Our binder is a nanobody, and its target is a hemerythrin domain-containing protein from Betaproteobacteria, possibly just one domain of it. Every structure and effect on binding here is a model's presumably reasonable guess, not a measurement.

Target sequence: MKRSFPLIQLSREHHTALVLAKRAGTCVGDAAASAALLSRINSEYAPDLLAHFATEERELPGVVAPIAPSLILRLFNEHSQLRAFLARIHAGDVTALQPFGELLAAHVRFEERELFPCFETTSNN

Starting nanobody: QVKLEESGGGSVQTGGSLRLTCAASGRTSSIVFMGWFRQAPGKEREFVSGIIWSNGDTGYADSVKGRFTISRDNAKNTVDLQMNSLKPEDTAIYYCAAIVPIPSRGTPGGYFYWGQGTQVTVSS

Predicted structure:
Amino acid sequence: MKRSFPLIQLSREHHTALVLAKRAGTCVGDAAASAALLSRINSEYAPDLLAHFATEERELPGVVAPIAPSLILRLFNEHSQLRAFLARIHAGDVTALQPFGELLAAHVRFEERELFPCFETTSNN
Amino acid sequence: QVKLEESGGGSVQTGGSLRLTCAASGRTSSIVFMGWFRQAPGKEREFVSGIIWSNGDTGYADSVKGRFTISRDNAKNTVDLQMNSLKPEDTAIYYCAAIVPIPSRGTPGGYFYWGQGTQVTVSS
Repeated sequence: MKRSFPLIQLSREHHTALVLAKRAGTCVGDAAASAALLSRINSEYAPDLLAHFATEERELPGVVAPIAPSLILRLFNEHSQLRAFLARIHAGDVTALQPFGELLAAHVRFEERELFPCFETTSNN
Repeated sequence: QVKLEESGGGSVQTGGSLRLTCAASGRTSSIVFMGWFRQAPGKEREFVSGIIWSNGDTGYADSVKGRFTISRDNAKNTVDLQMNSLKPEDTAIYYCAAIVPIPSRGTPGGYFYWGQGTQVTVSS
């Protein structure tokens, strides 16, 4: 799906997030894989994810809230939960990986199917 | 522009209660959202609660559901956060936020307004 600025880069980042979400789910019950993924999230993925959330919180609410304010409440709530999972992962809690992956995948789908289309419709008017 | 002025912060013991108030002034007629965020030392700012101005719908972070209640007073342009059953984990600077969108054709974005923050400290 083609996106307009600023959504183009955010949507590209969603591909990486979905790959990460899948990996977080597949390492359940594998202690070595979980520890390796946790380390990689902390060093490689988390800074990019946190920047991604900050960009969305800066750019999307002013455009979307007049039409669909419930989507903005959901954005803030799910970002808060994802940040809390990332904090647990930073602290070494491998049990956070599965629920983090599940929420991350659901959150990306929400943004691509509901939030971004609403933003694009409002921005083009 | 919109200005946000917070009050009601302070120190309480675990299990205590506090009520935060945010008063909006200036060009408030276009506010679409008001809410509360918090930032603990060494952590990212996180959503606490918000209210949609047009229909009164509220949202809460999972960590505060059942303990915190957001409400508004349209006549005073204020938003309150009643915080009950406080825990040490609630210790943070609490920021009021408001969204005042200025939709323009072909120009995305909107305006975020933040208060100065008020400290809430919960001791064991």

Numbering runs sequentially along each chain, without an antibody scheme.

The nanobody sits against a helical face. Its Phe33 in CDR1 and framework Phe37 and Phe47 gather around target Phe76, while Ile52 in CDR2 covers target Pro69 and Leu73. Binder Val32 meets target Ala65. From CDR3, Ile99 and Phe112 rest on target Pro61, and Pro101 on target Pro66.

## Trial 1: position 99

With p.Ile99Leu, the binder's predicted hold on the target loosens sharply. The isoleucine lay against target Pro61, but the variant cannot be placed reliably. Leucine is the same size and branches farther from the backbone, so shape probably matters here.

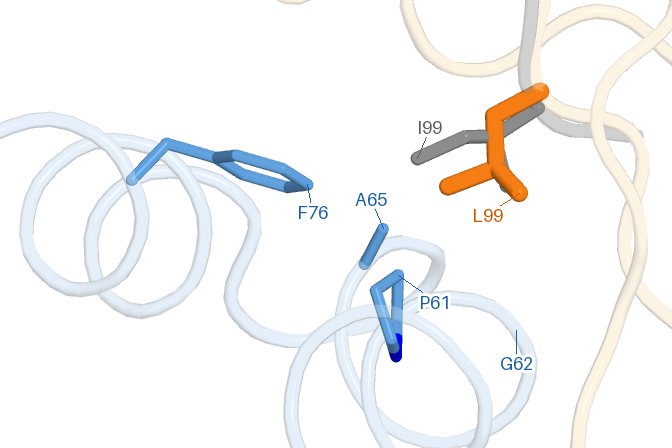
The swap p.Ile99Leu near target Pro61 and Ala65, with the old side chain gray, the new one orange and target residues blue. The close-ups each come from a single predicted structure, whose polar contacts are dashed; the discussion ignores those that don't recur across predictions.

## Trial 2: along CDR3

For p.Ile99Ala/p.Gly106Phe/p.Pro108Ala, the predicted effect is about neutral. The pose shifts: Ala99 trades target Pro61 for Ala65 and Pro66, Ala108 gives up target Phe119, and Phe106 finds no lasting partner. Binder Glu44 gains a salt bridge to target Arg58, so gains may offset losses. We keep the starting design.

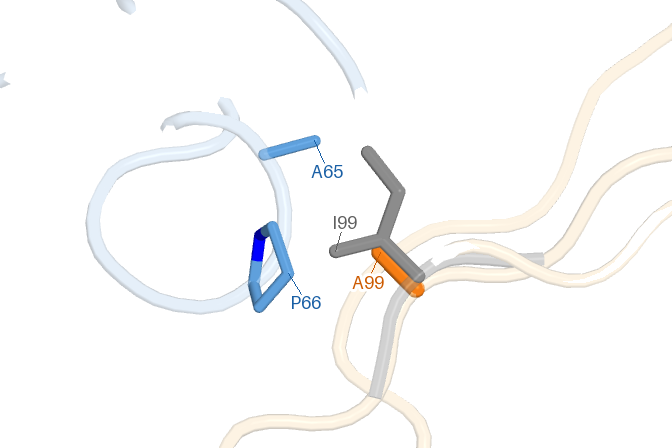
The swap p.Ile99Ala by target Ala65 and Pro66, with the old binder laid onto the new pose.

## Trial 3: position 50

In our computational screen, p.Gly50Phe is predicted to weaken binding greatly. This CDR2 glycine only grazed target Leu73, and the variant has no dependable placement. There may be no room for a ring.

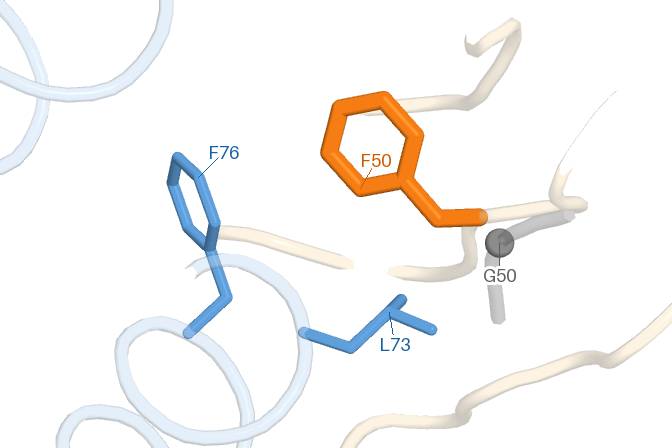
The swap p.Gly50Phe near target Leu73 and Phe76.

## Trial 4: CDR1 and CDR3

With p.Phe33Ile/p.Ile99Val/p.Pro101Val, the modelled hold loosens. The original residues covered target Leu73, Phe76, Pro61 and Pro66, and the new pose is uncertain. Losing the ring beside target Phe76 could matter, but no swap is isolated.

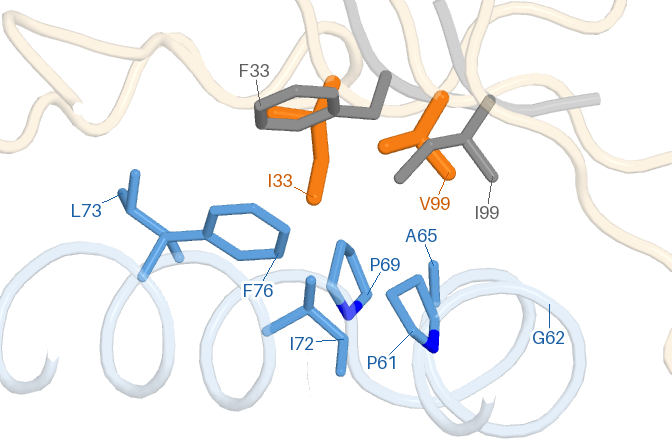
The swaps p.Phe33Ile/p.Ile99Val near target Pro61, Leu73 and Phe76.

## Trial 5: positions 50, 99 and 109

The predicted effect of p.Gly50Ser/p.Ile99Leu/p.Gly109Asn is strongly unfavorable. Both glycines lay at the target's surface, Gly109 near target Gly62 and Val63, and no clear pose emerges. Leu99 did similar harm alone, so we learn little about its companions.

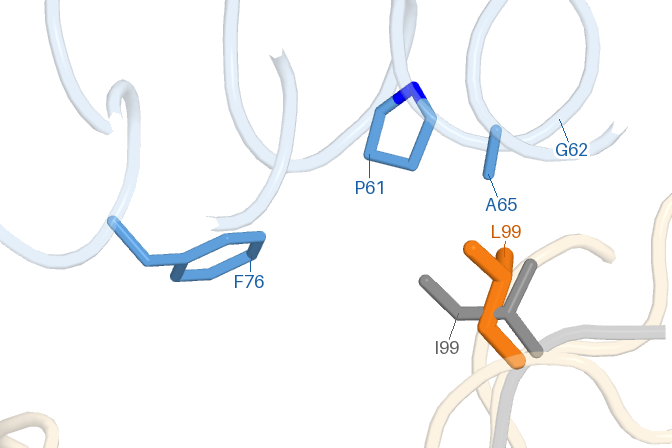
The swap p.Ile99Leu near target Pro61 and Gly62.

## Trial 6: CDR1 and CDR2

Our screen predicts that p.Val32Ile/p.Gly50Ser/p.Ile52Phe weakens binding greatly. All three add bulk, facing target Ala65, Pro69 and Leu73, and the model cannot settle on a pose. Crowding is plausible, though we cannot say where.

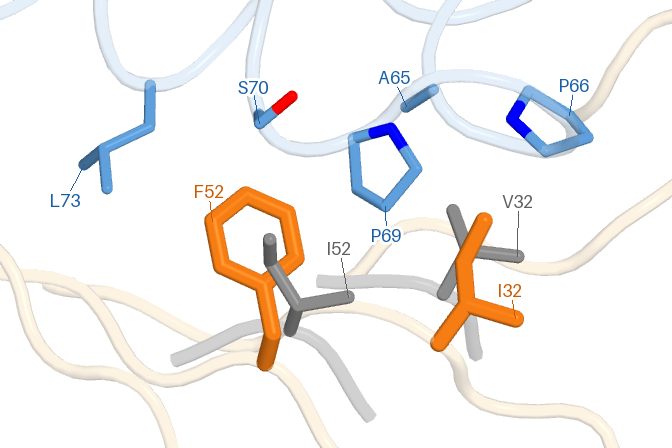
The swaps p.Val32Ile/p.Ile52Phe near target Ala65, Pro69 and Leu73.

## Trial 7: position 112

With p.Phe112Met, the predicted hold tightens. The phenylalanine rested on target Pro61; methionine reaches target Phe76, and binder Phe47 picks up target Leu73. A flexible hydrophobic chain may fit this space more easily than a rigid ring. This becomes the working design.

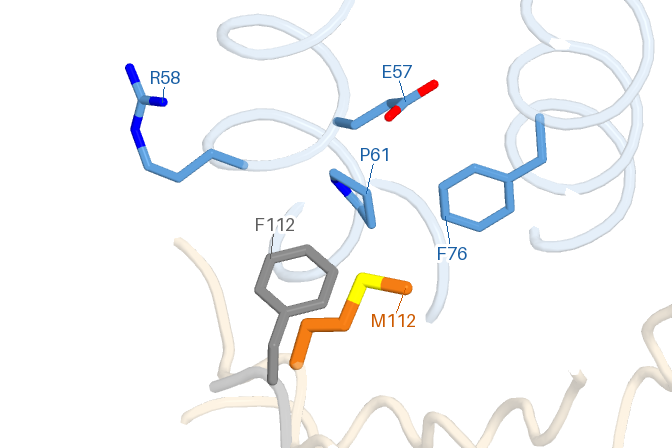
The swap p.Phe112Met near target Pro61 and Phe76.

## Trial 8: positions 33, 101 and 109

For p.Phe33Thr/p.Pro101Leu/p.Gly109Tyr, the computed effect is strongly unfavorable. Binder Phe33 had touched target Phe76, and Pro101 target Pro66; now the placement is unreliable. Removing a ring, freeing the loop or enlarging the glycine could each be responsible.

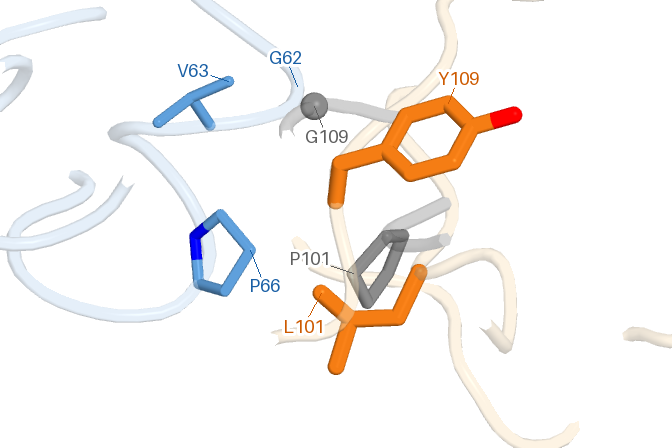
The swaps p.Pro101Leu/p.Gly109Tyr near target Gly62, Val63 and Pro66, with the variant laid onto the earlier design's pose.

## Trial 9: position 32

On its own, p.Val32Ile is predicted to strengthen binding. Isoleucine keeps target Ala65 and adds Pro66, its extra carbon apparently suiting this nonpolar patch. The framework readjusts too: Glu44, Glu46 and Asp62 gain contacts with target Ala54, Arg83 and Ser80, while Phe47 releases target Leu73 and Asn77. We carry it forward. A swap from a losing group, as in trial 6, can deserve a separate test.

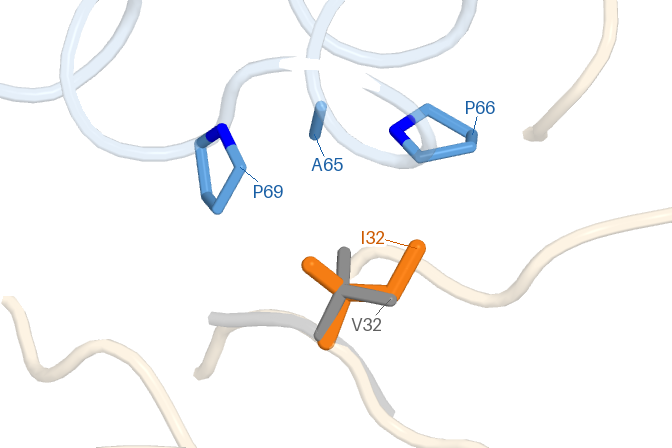
The swap p.Val32Ile beside target Ala65 and Pro66.

## Trial 10: CDR2 and CDR3

With p.Asn55Asp/p.Ile99Val/p.Pro103Ile, the modelled hold tightens. Binder position 99 goes from touching target Pro61 and Ala65 to touching Pro61, Gly62 and Pro66. Positions 55 and 103 have no persistent target contact before or after. Valine may nestle closer while keeping isoleucine's branching, but it is not tested alone. All three join the working design.

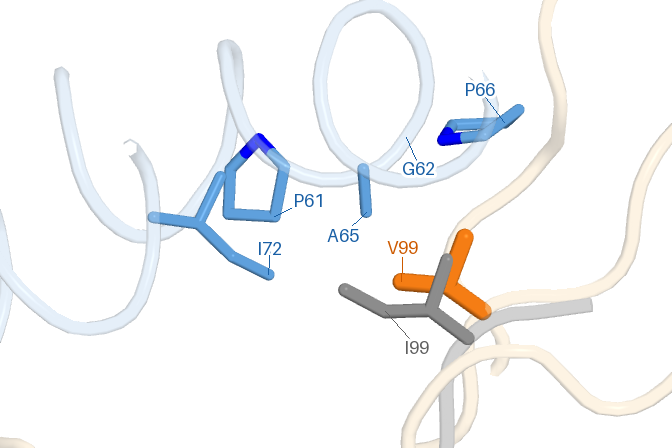
The swap p.Ile99Val near target Pro61, Gly62 and Pro66.

## Trial 11: position 111

The predicted effect of p.Tyr111Ile is strongly unfavorable. Either residue only brushes target Gly62, so local contacts don't explain it. Binder Glu44 loses target Leu50, and perhaps the tyrosine supports the shape of CDR3.

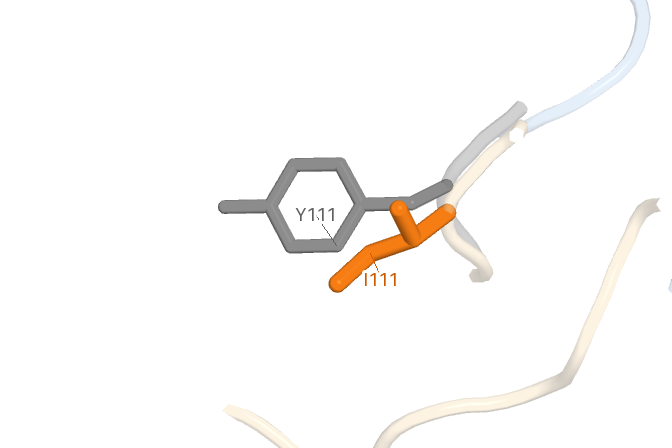
The swap p.Tyr111Ile, with no target residue close enough to draw.

## Trial 12: positions 59, 109 and 111

In our screen, p.Gly59Leu/p.Gly109Leu/p.Tyr111Glu is predicted to weaken binding greatly. Leu59 gains a fuller contact with target Leu73, Leu109 stays peripheral, and Glu111 leaves target Gly62. The pose shifts, pulling binder Glu44 from target Leu50 and Ala51 and breaking binder Glu46's salt bridge with target Arg83. A local gain can accompany wider losses.

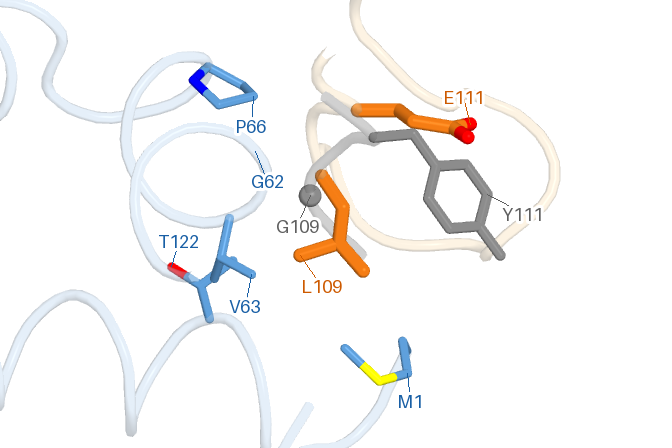
The swaps p.Gly109Leu/p.Tyr111Glu near target Gly62, Val63 and Pro66.

## Trial 13: position 109

With p.Gly109Phe, the predicted hold loosens. Like the glycine, the ring merely skims target Gly62, Pro66 and Thr122, and binder Val99 loses target Pro66. The added bulk seems to buy no useful packing.

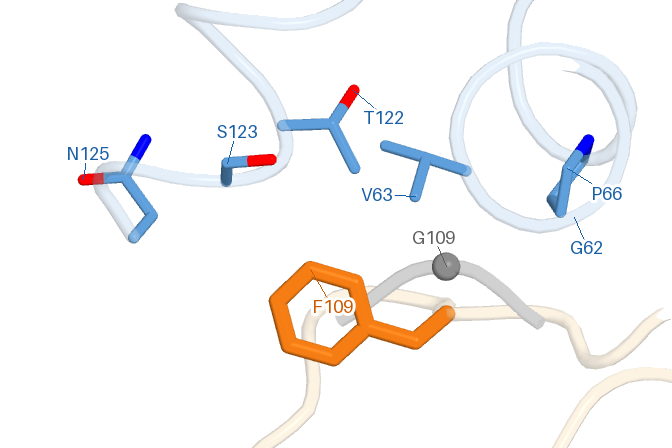
The swap p.Gly109Phe near target Gly62, Pro66 and Thr122.

## Trial 14: position 32

For p.Ile32Glu, the computed effect is strongly unfavorable. Isoleucine covered target Ala65 and Pro66, whereas the variant has no trustworthy pose. Those nonpolar side chains offer a carboxylate no partner, which likely explains the result.

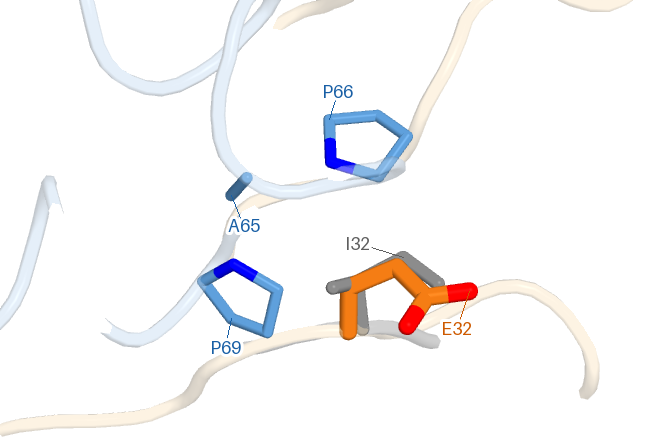
The swap p.Ile32Glu near target Ala65 and Pro66.

## Trial 15: position 110

Our screen predicts that p.Gly110Ala weakens binding greatly. The backbone hydrogen bond to target Gly62 survives, and the methyl adds packing against target Gly62 and Pro66. Yet binder Val99 loses target Pro61, Glu44 loses target Leu50, and Phe47 loses its backbone hydrogen bond to target Glu57. Even a methyl may wedge the surfaces apart here.

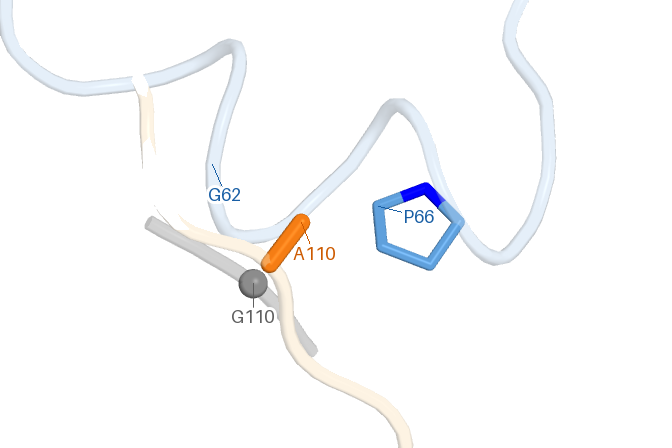
The swap p.Gly110Ala beside target Gly62 and Pro66.

## Trial 16: positions 52, 57 and 106

With p.Ile52Val/p.Asp57Glu/p.Gly106Ser, the modelled hold loosens sharply. Val52 retains target Pro69 and Leu73, binder Glu57 keeps target Leu73 and adds a hydrogen bond to Ser70, and Ser106 leaves target Asn125. These modest changes explain little. More telling, perhaps, the framework loses its Glu44 contacts with target Leu50 and Ala51 and its salt bridge to target Arg83.

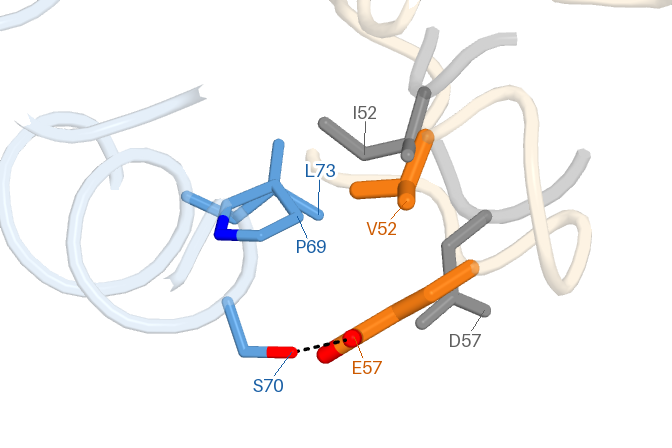
The swaps p.Ile52Val/p.Asp57Glu near target Pro69, Ser70 and Leu73.

## Trial 17: positions 52, 106 and 109

The predicted effect of p.Ile52Ser/p.Gly106Ala/p.Gly109Ala is strongly unfavorable. No convincing pose remains. Both glycines touched the target only lightly, while Ile52 covered target Pro69 and Leu73, so the small, polar serine is a suspect, though unproven.

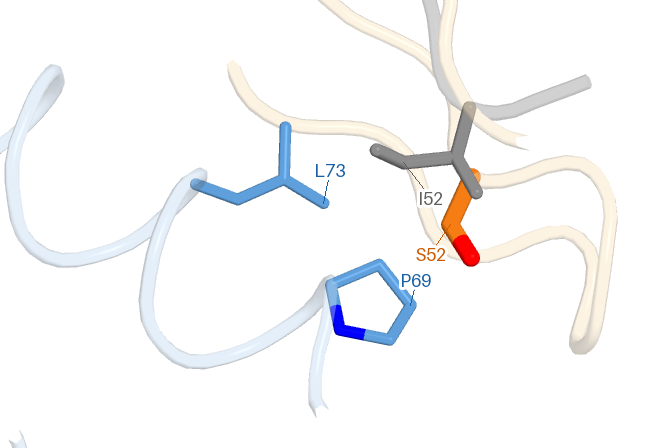
The swap p.Ile52Ser near target Pro69 and Leu73.

## Trial 18: position 109

Alone, p.Gly109Ala is predicted to leave binding about unchanged. Alanine stays lightly against target Gly62 and Pro66, though binder Val99 loses target Pro66. A methyl seems tolerable here, which points to the other swaps in trial 17. We keep the glycine.

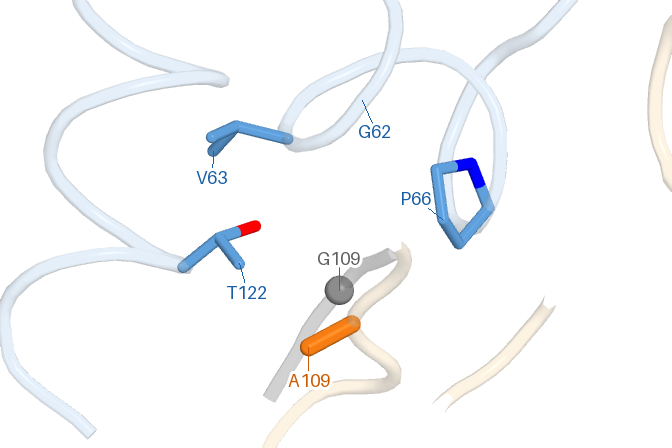
The swap p.Gly109Ala near target Gly62 and Pro66.

## What this target wants

The best design comes from trial 10 and carries p.Val32Ile/p.Asn55Asp/p.Ile99Val/p.Pro103Ile/p.Phe112Met. It is predicted to bind far better than the start, with a confidently modelled interface.

Final nanobody: QVKLEESGGGSVQTGGSLRLTCAASGRTSSIIFMGWFRQAPGKEREFVSGIIWSDGDTGYADSVKGRFTISRDNAKNTVDLQMNSLKPEDTAIYYCAAVVPIISRGTPGGYMYWGQGTQVTVSS

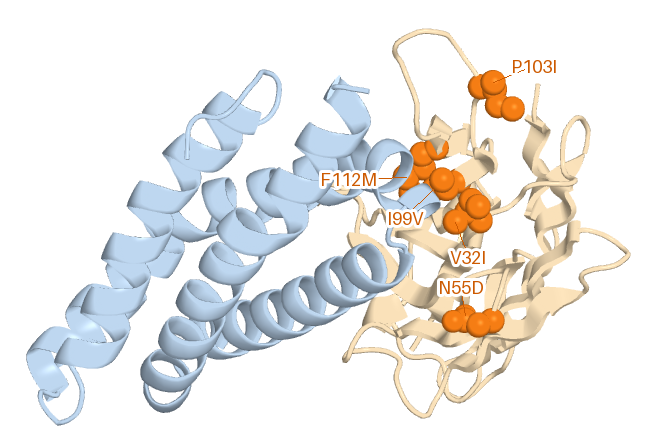
The final complex, with the target pale blue, the binder pale orange and side chains that differ from the start as orange spheres.

The predictions favor closely fitted hydrophobic side chains along the target's stretch from Pro61 to Pro66: isoleucine at binder position 32, a compact residue such as valine at 99, and methionine at 112, which ends up against target Pro61. They favor keeping binder Phe33, Phe37 and Phe47 around target Phe76, and Ile52 over target Pro69 and Leu73, although none of these was changed alone.

The framework contributes too. Binder Glu44 lies against target Leu50, Ala51 and Ala54, Glu46 pairs with target Arg83, and Phe47 and Asp62 make backbone hydrogen bonds to target Glu57 and Ser80. Several large predicted losses coincide with disturbing this side.

Finally, the predictions favor glycine at binder positions 50 and 110, glycine or alanine at 109, and tyrosine at 111. They argue against a negative charge at 32, leucine at 99, and added bulk that wins a local contact while unseating the rest of the interface.